Q: What surface of the target does the binder cover?

A: The target is a HicB family antitoxin from a type II toxin-antitoxin system. The binder, a nanobody, covers a helix face with both hydrophobic and charged side chains, plus the neighbouring strand and loops. All structures and binding changes here come from computer prediction, with nothing measured experimentally.

Q: These are the sequences, each numbered sequentially rather than by an antibody scheme.

Target: MVDQYSIRIHIEEVENGQYLATSDEIPGLIAQGRTIEEAMEIAHDVARRLLESYKEHGDPLPDGLRRAKPGIDLDIAVTA

Starting nanobody: QVQLVESGGGSVQAGGSLRLSCAASGSSFIILKIGWYRQAPGKQRELVAAIILGAPPRYADFVKGRFTISRDNAKNTVYLQMNSLKPEDTAVYYCKALILDLGRHYGPGEYWGQGTQVTVSS

Predicted starting complex, target first:
């Protein structure tokens, strides 16, 4: 059985046109990419690796983590 | 390319101290997690201590109180201060880090040092 969590991330443009991703819900989640999409992908990988590390060390998961719900409503940005 | 180099190993008598260092070098990277593992002959590699960015240090039960992990951000170096050493602590000690290389266009990677021998004699 696989536990799945929802994690809120914040992405903002930083110098040189890169995008920085952070999260208040996972201490140490930092990722950077050339586009918003790349930053999201890297942030997801970082989050997974950090959560795996908590489990490996026997540490409790960060407070405030939410289990993923059976259904999700999302807003997506579309360029036209 | 990011590289990890350990130093500080050696031989010491029981009750003595050693300080291990692990220096990370390269351009534009973030250390997300870094720590120490050890492997004695005939045993599996085991966690000794680790620091996850933004979290307090974590220690294996067998070394709590005797070892202290710390980080010098200016030097991109992590240390393991090992006090009250016992013959059971004899092993090769490895530095391991989860590193996000900002010059790459994909997620973080795991890096290992080459290991440093610690020998504690009675």
């Amino acid at each position: 059985m696989v536990d799945q969590y929802s994690i809120r991330i914040h992405i903002e443009e930083v110098e040189n046109g890169q995008y920085l991703a952070t999260s208040d819900e996972i201490p140490g989640l930092i990722a950077q990419g050339r586009t918003i999409e790349e930053a999201m992908e890297i942030a997801h990988d970082v989050a997974r690796r950090l959560l795996e590390s908590y489990k490996e060390h026997g540490d409790p998961l960060p407070d405030g983590l939410r289990r993923a719900k059976p259904g999700i409503d999302l807003d997506i940005a579309v360029t036209a | 390319q990011v590289q990890l180099v350990e130093s500080g190993g050696g031989s010491v008598q029981a009750g003595g101290s050693l300080r291990l260092s692990c220096a990370a070098s390269g351009s534009s990277f973030i250390i997300l997690k870094i720590g120490w593992y050890r492997q004695a002959p005939g045993k599996q590699r085991e966690l000794v201590a680790a620091i996850i960015l933004g979290a307090p240090p974590r220690y294996a039960d067998f070394v709590k109180g005797r070892f202290t992990i710390s980080r010098d951000n200016a030097k991109n170096t992590v240390y393991l201060q090992m006090n009250s050493l016992k013959p059971e602590d004899t092993a090769v000690y490895y530095c391991k880090a989860l590193i996000l290389d900002l010059g790459r266009h994909y997620g973080p990677g795991e890096y290992w040092g080459q290991g440093t021998q610690v020998t504690v004699s009675s």

Replacements are always in the nanobody, and each variant is compared with the best so far, the parent sequence. What does P108E do?

A: P108, in CDR3, rests on target D45 and V46, and its backbone hydrogen-bonds to R49. The predicted effect is negative, so the parent stays. No reliable binding pose emerges, possibly because glutamate brings a negative charge beside target D45.

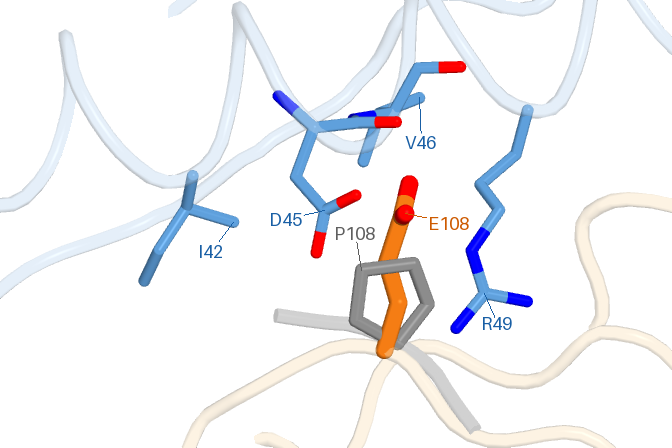
P108E overlaid on the parent's pose near target D45, V46 and R49, with the old side chain gray, the new one orange and target residues blue. These views use one predicted model apiece and draw its polar contacts as dashes; the text counts only contacts that most of the models share.

Q: What about A55L in CDR2?

A: A55 only grazes target Y54. Computed binding is essentially unchanged, and alanine stays. Leucine reaches target P27 and Y54, but this extra contact seems to add little.

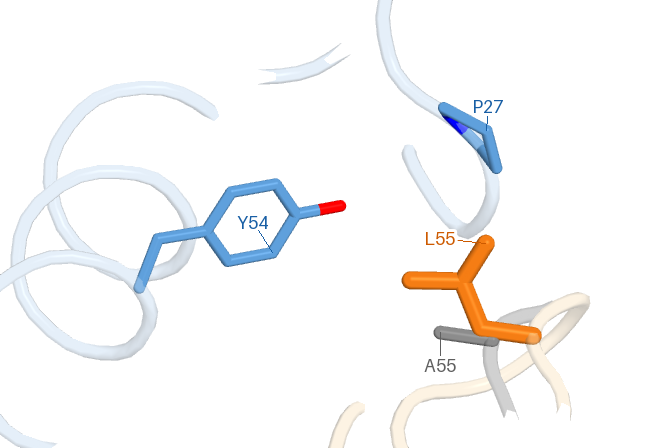
A55L beside target P27 and Y54.

Q: And L102Q in CDR3?

A: L102 lightly brushes target Q32. The variant underperforms in silico and is dropped. It has no dependable pose, which the loss of so faint a contact does not readily explain.

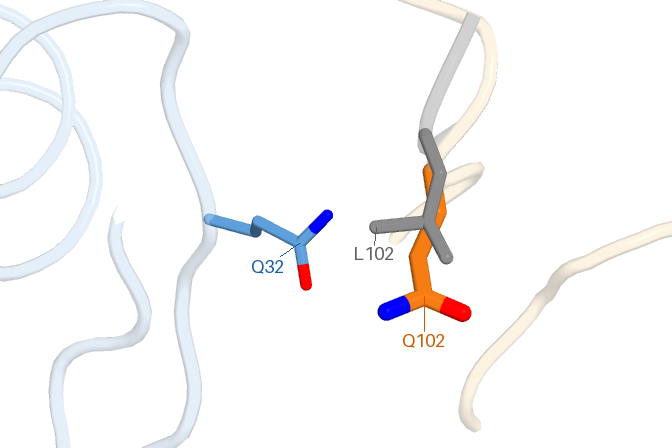
L102Q beside target Q32.

Q: How does K33E fare in CDR1?

A: K33 hydrogen-bonds to target S53 and H57 and forms a salt bridge with E56. The replacement is predicted to stabilize the complex and enters the parent sequence. Glutamate keeps only the S53 hydrogen bond. The contacts do not explain the gain, but the salt bridge appears dispensable.

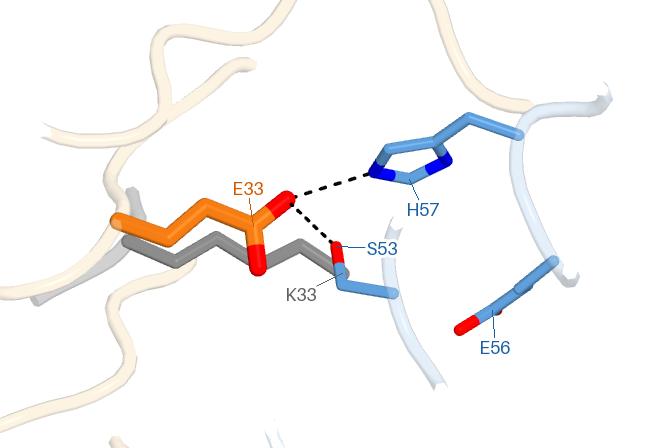
K33E with target S53, E56 and H57.

Q: What happens with L98Y+Y106R+P108T?

A: In CDR3, L98 lies against target R49, Y106 skims I42, and P108 sits on D45 and V46. Computed binding goes down sharply, and the set is discarded. No pose is well defined. Bulkier or more polar groups may fit the helix poorly, though no single replacement can be blamed.

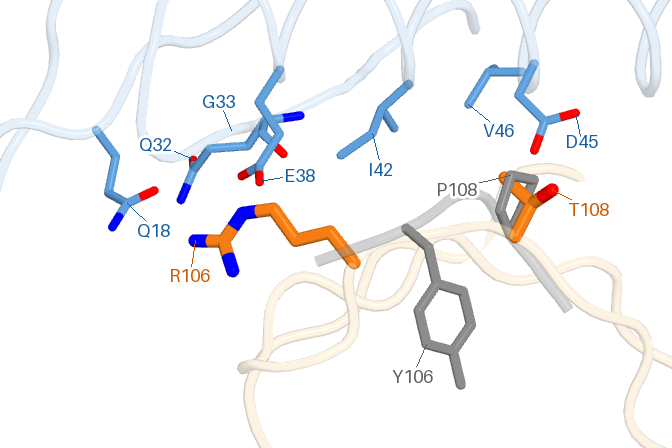
Y106R+P108T overlaid on the parent's pose near target E38, I42, D45 and V46.

Q: And I30Q+L32H+L98R?

A: The nanobody's I30 meets the target's own I30, while L32 touches target V46 and L98 touches R49. This combination is predicted to be severely damaging and is not kept. The pose becomes uncertain. Three hydrophobic side chains turn polar at once, and arginine may also repel target R49.

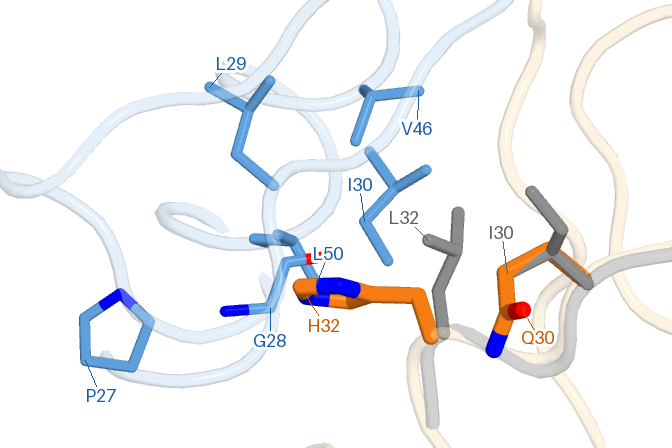
I30Q+L32H overlaid on the parent's pose near target I30, V46 and L50.

Q: What comes of A50S+P108A+E110Y?

A: A50, in CDR2, is just within reach of target H57. P108 covers target D45 and V46, and E110, in CDR3, forms a salt bridge with R49. The predicted effect is positive, and all three are carried forward. S50 hydrogen-bonds to target H57, Y110 lies against R49, and A108 touches the helix only lightly. Nanobody I52 and L98 both gain contact with target L50, while a few contacts elsewhere lapse. Closer seating on that hydrophobic residue may help, but the credit cannot be divided.

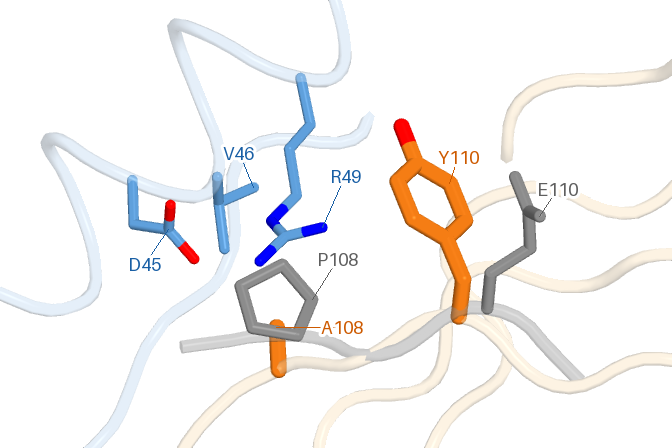
P108A+E110Y with target D45, V46 and R49.

Q: What about L98F+L100I in CDR3?

A: L98 now touches target R49 and L50, and L100 touches target I30 and A31. The pair is predicted to destabilize the complex greatly, so both leucines stay. No convincing pose is found. Both new side chains are hydrophobic, which suggests that shape is the problem at one or both sites.

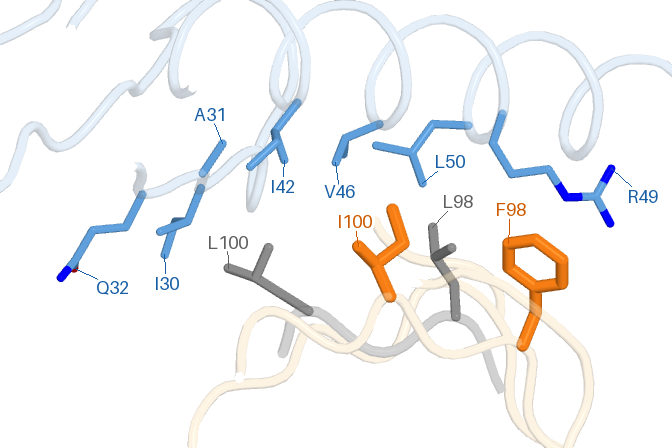
L98F+L100I with target I30, A31, R49 and L50.

Q: How does L32N+Y59L do?

A: L32, in CDR1, leans on target V46, and Y59, in CDR2, has no lasting target contact. Computed binding goes up, making this the parent sequence. N32 keeps the V46 contact and hydrogen-bonds to the backbone of target G28 and I30, while L59 only brushes H57. An amide can satisfy exposed backbone groups as leucine cannot, a plausible reason for the gain, although N32 is not tested alone.

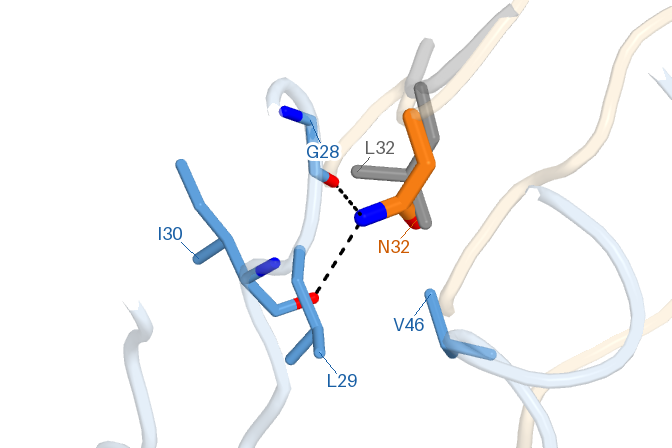
L32N with target G28, I30 and V46.

Q: And I52L in CDR2?

A: I52 nestles among target P27, L50 and Y54. The variant underperforms badly in silico, and isoleucine is retained. No reliable pose remains. Leucine has the same size but branches farther from the backbone, so this hydrophobic site probably selects for shape.

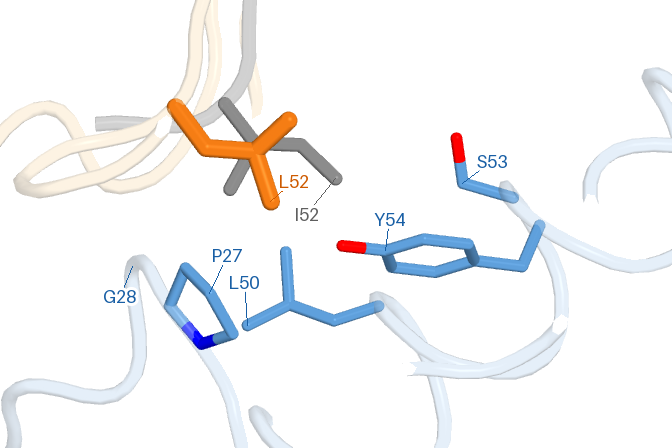
I52L among target P27, L50 and Y54.

Q: What does L98A do?

A: L98 lies across target R49 and L50. The predicted effect is strongly negative, so leucine stays. The pose is again uncertain, and alanine is presumably too short to cover these residues. The larger side chains tried here also come in poorly ranked variants, though always alongside other replacements.

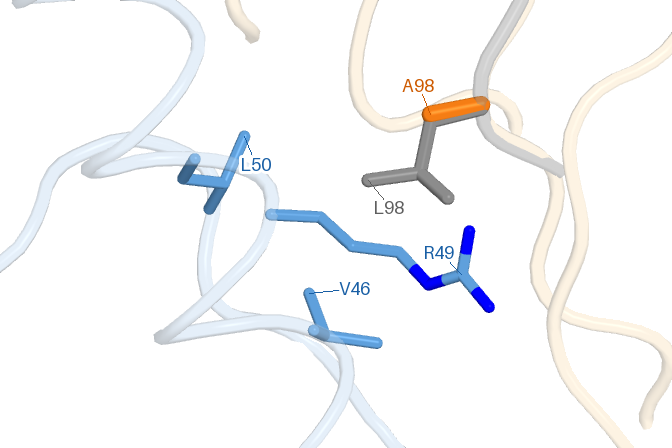
L98A overlaid on the parent's pose near target V46, R49 and L50.

Q: What about E33D+L53R+L102I?

A: E33 hydrogen-bonds to target S53. L53, in CDR2, pairs its backbone with that of target G28 and touches target I30, while L102 rests on Q32. Computed binding falls steeply, and none is adopted. All three new residues keep those contacts, but nanobody Y106 loses its contact with target I42 and its hydrogen bonds to the backbone of Q32 and G33. A disturbed CDR3 may contribute, though the cause is unclear.

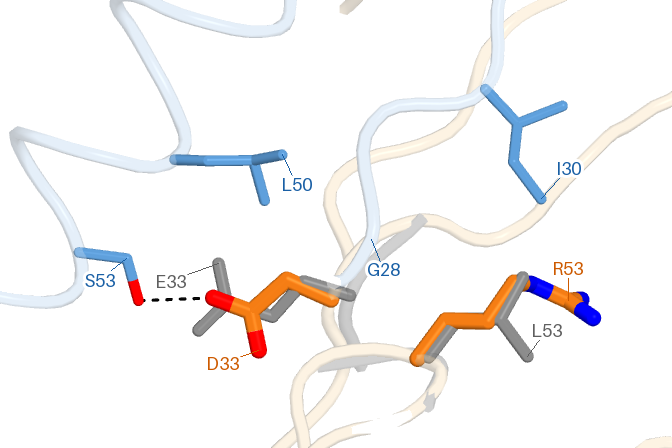
E33D+L53R with target G28, I30 and S53.

Q: And N32I+S50Q+G54T?

A: N32 hydrogen-bonds to the backbone of target G28 and I30, S50 bonds to H57, and G54, in CDR2, grazes P27. The set is predicted to be highly damaging, leaving the parent in place. No pose is dependable. Isoleucine cannot make asparagine's side-chain hydrogen bonds, and the larger residues at 50 and 54 may crowd the interface.

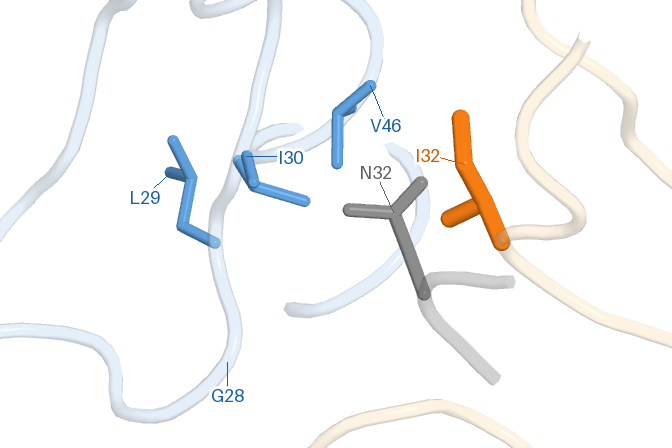
N32I with target G28, I30 and V46.

Q: How does L100V fare?

A: L100 now touches target A31, Q32 and I42. This variant outperforms the parent sequence in silico and replaces it. Of those partners, valine keeps only I42. Nanobody I30 gains target A31, while nanobody Y106 gives up its backbone-directed bonds to target Q32 and G33, so losing those need not be costly. The shorter side chain may let the loops settle better, though the contacts leave the reason open.

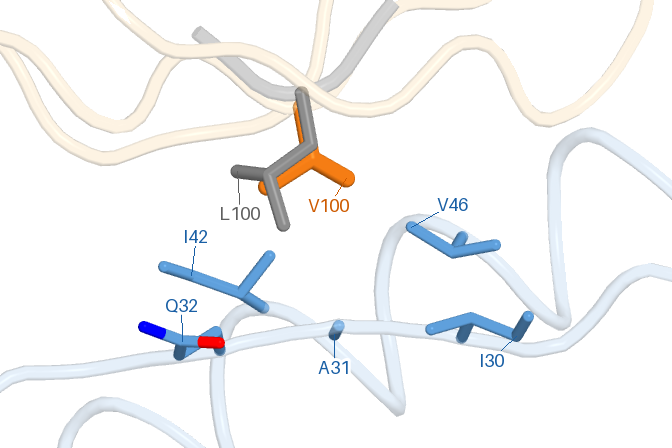
L100V with target A31, Q32 and I42.

Q: What happens with L59Y+D101R+Y106P?

A: Neither L59 nor CDR3's D101 holds a steady target contact. Y106 hydrogen-bonds to target Q18 and lies against G33, R34 and E38. The set is predicted to be tolerated, with no clear gain, so the parent stays. P106 keeps the latter three contacts, and the backbone of nanobody G103 now bonds to target Q18, perhaps compensating for the tyrosine. Y59 just reaches target H57, and R101 makes no stable contact.

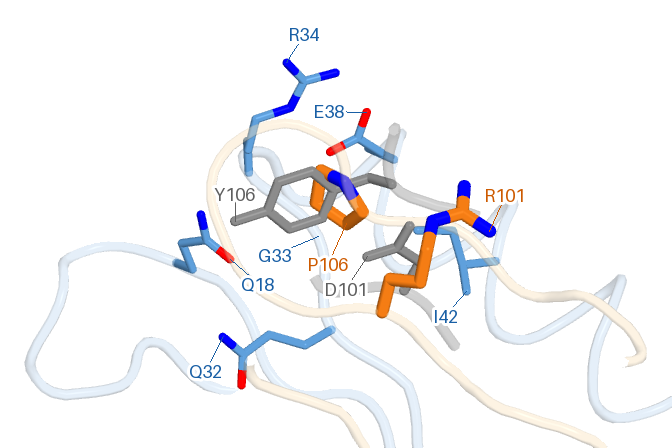
D101R+Y106P with target Q18, G33, R34 and E38.

Q: And N32Y+E33D?

A: N32 touches target V46 and bonds to the backbone of target G28 and I30, while E33 bonds to S53. The pair is predicted to destabilize the complex severely and is set aside. No reliable pose appears. Tyrosine may be too bulky for asparagine's site, but E33D also occurs in another poorly ranked variant and could share the blame.

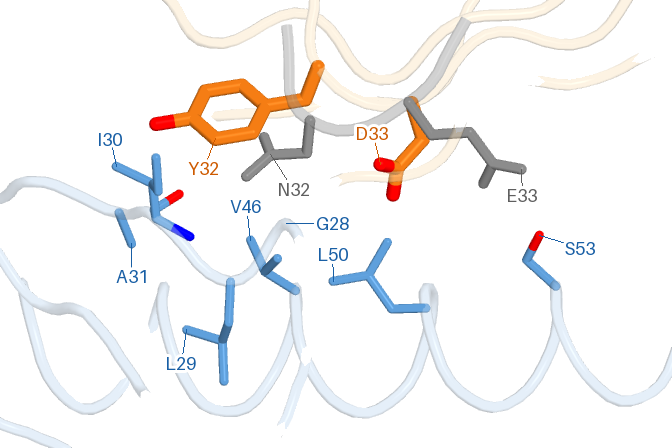
N32Y+E33D overlaid on the parent's pose near target G28, I30, V46 and S53.

Q: Which design is best overall?

A: The one carrying L32N+K33E+A50S+Y59L+L100V+P108A+E110Y. Its computed binding is far better than that of the start, and its modelled interface is confident.

Final nanobody: QVQLVESGGGSVQAGGSLRLSCAASGSSFIINEIGWYRQAPGKQRELVASIILGAPPRLADFVKGRFTISRDNAKNTVYLQMNSLKPEDTAVYYCKALIVDLGRHYGAGYYWGQGTQVTVSS

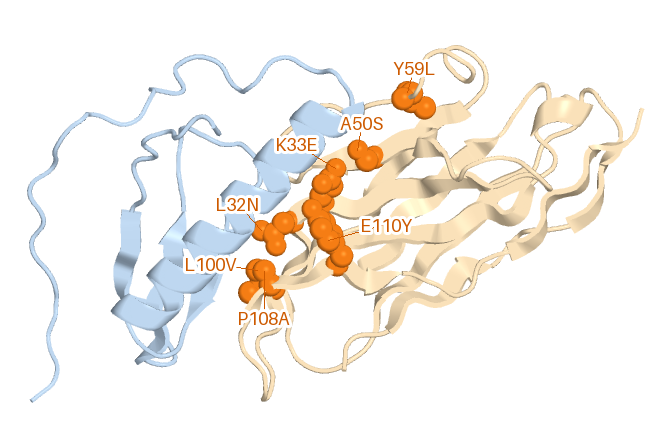
The whole final complex, with the target pale blue, the nanobody pale orange and side chains that differ from the start as orange spheres.

Q: What does this target want from a binder?

A: The predictions favor closely fitted hydrophobic side chains around target L50: isoleucine at nanobody position 52 and leucine at 98. Valine is preferred to leucine at 100, against target I42, and glutamate to lysine at 33, by target S53. Leucine is preferred to glutamine at 102.

Support for asparagine at 32, bonding to the target backbone, and for serine at 50, alanine at 108 and tyrosine at 110 comes only from combinations. The final model also keeps nanobody L53 paired with target G28, and nanobody R58 in a salt bridge with target D59.

The predictions argue against leucine at 52, alanine at 98 and glutamate at 108 and, less certainly, against bulky residues at 32 or 98 and aspartate at 33. Fit appears to matter more than adding contacts or preserving every salt bridge.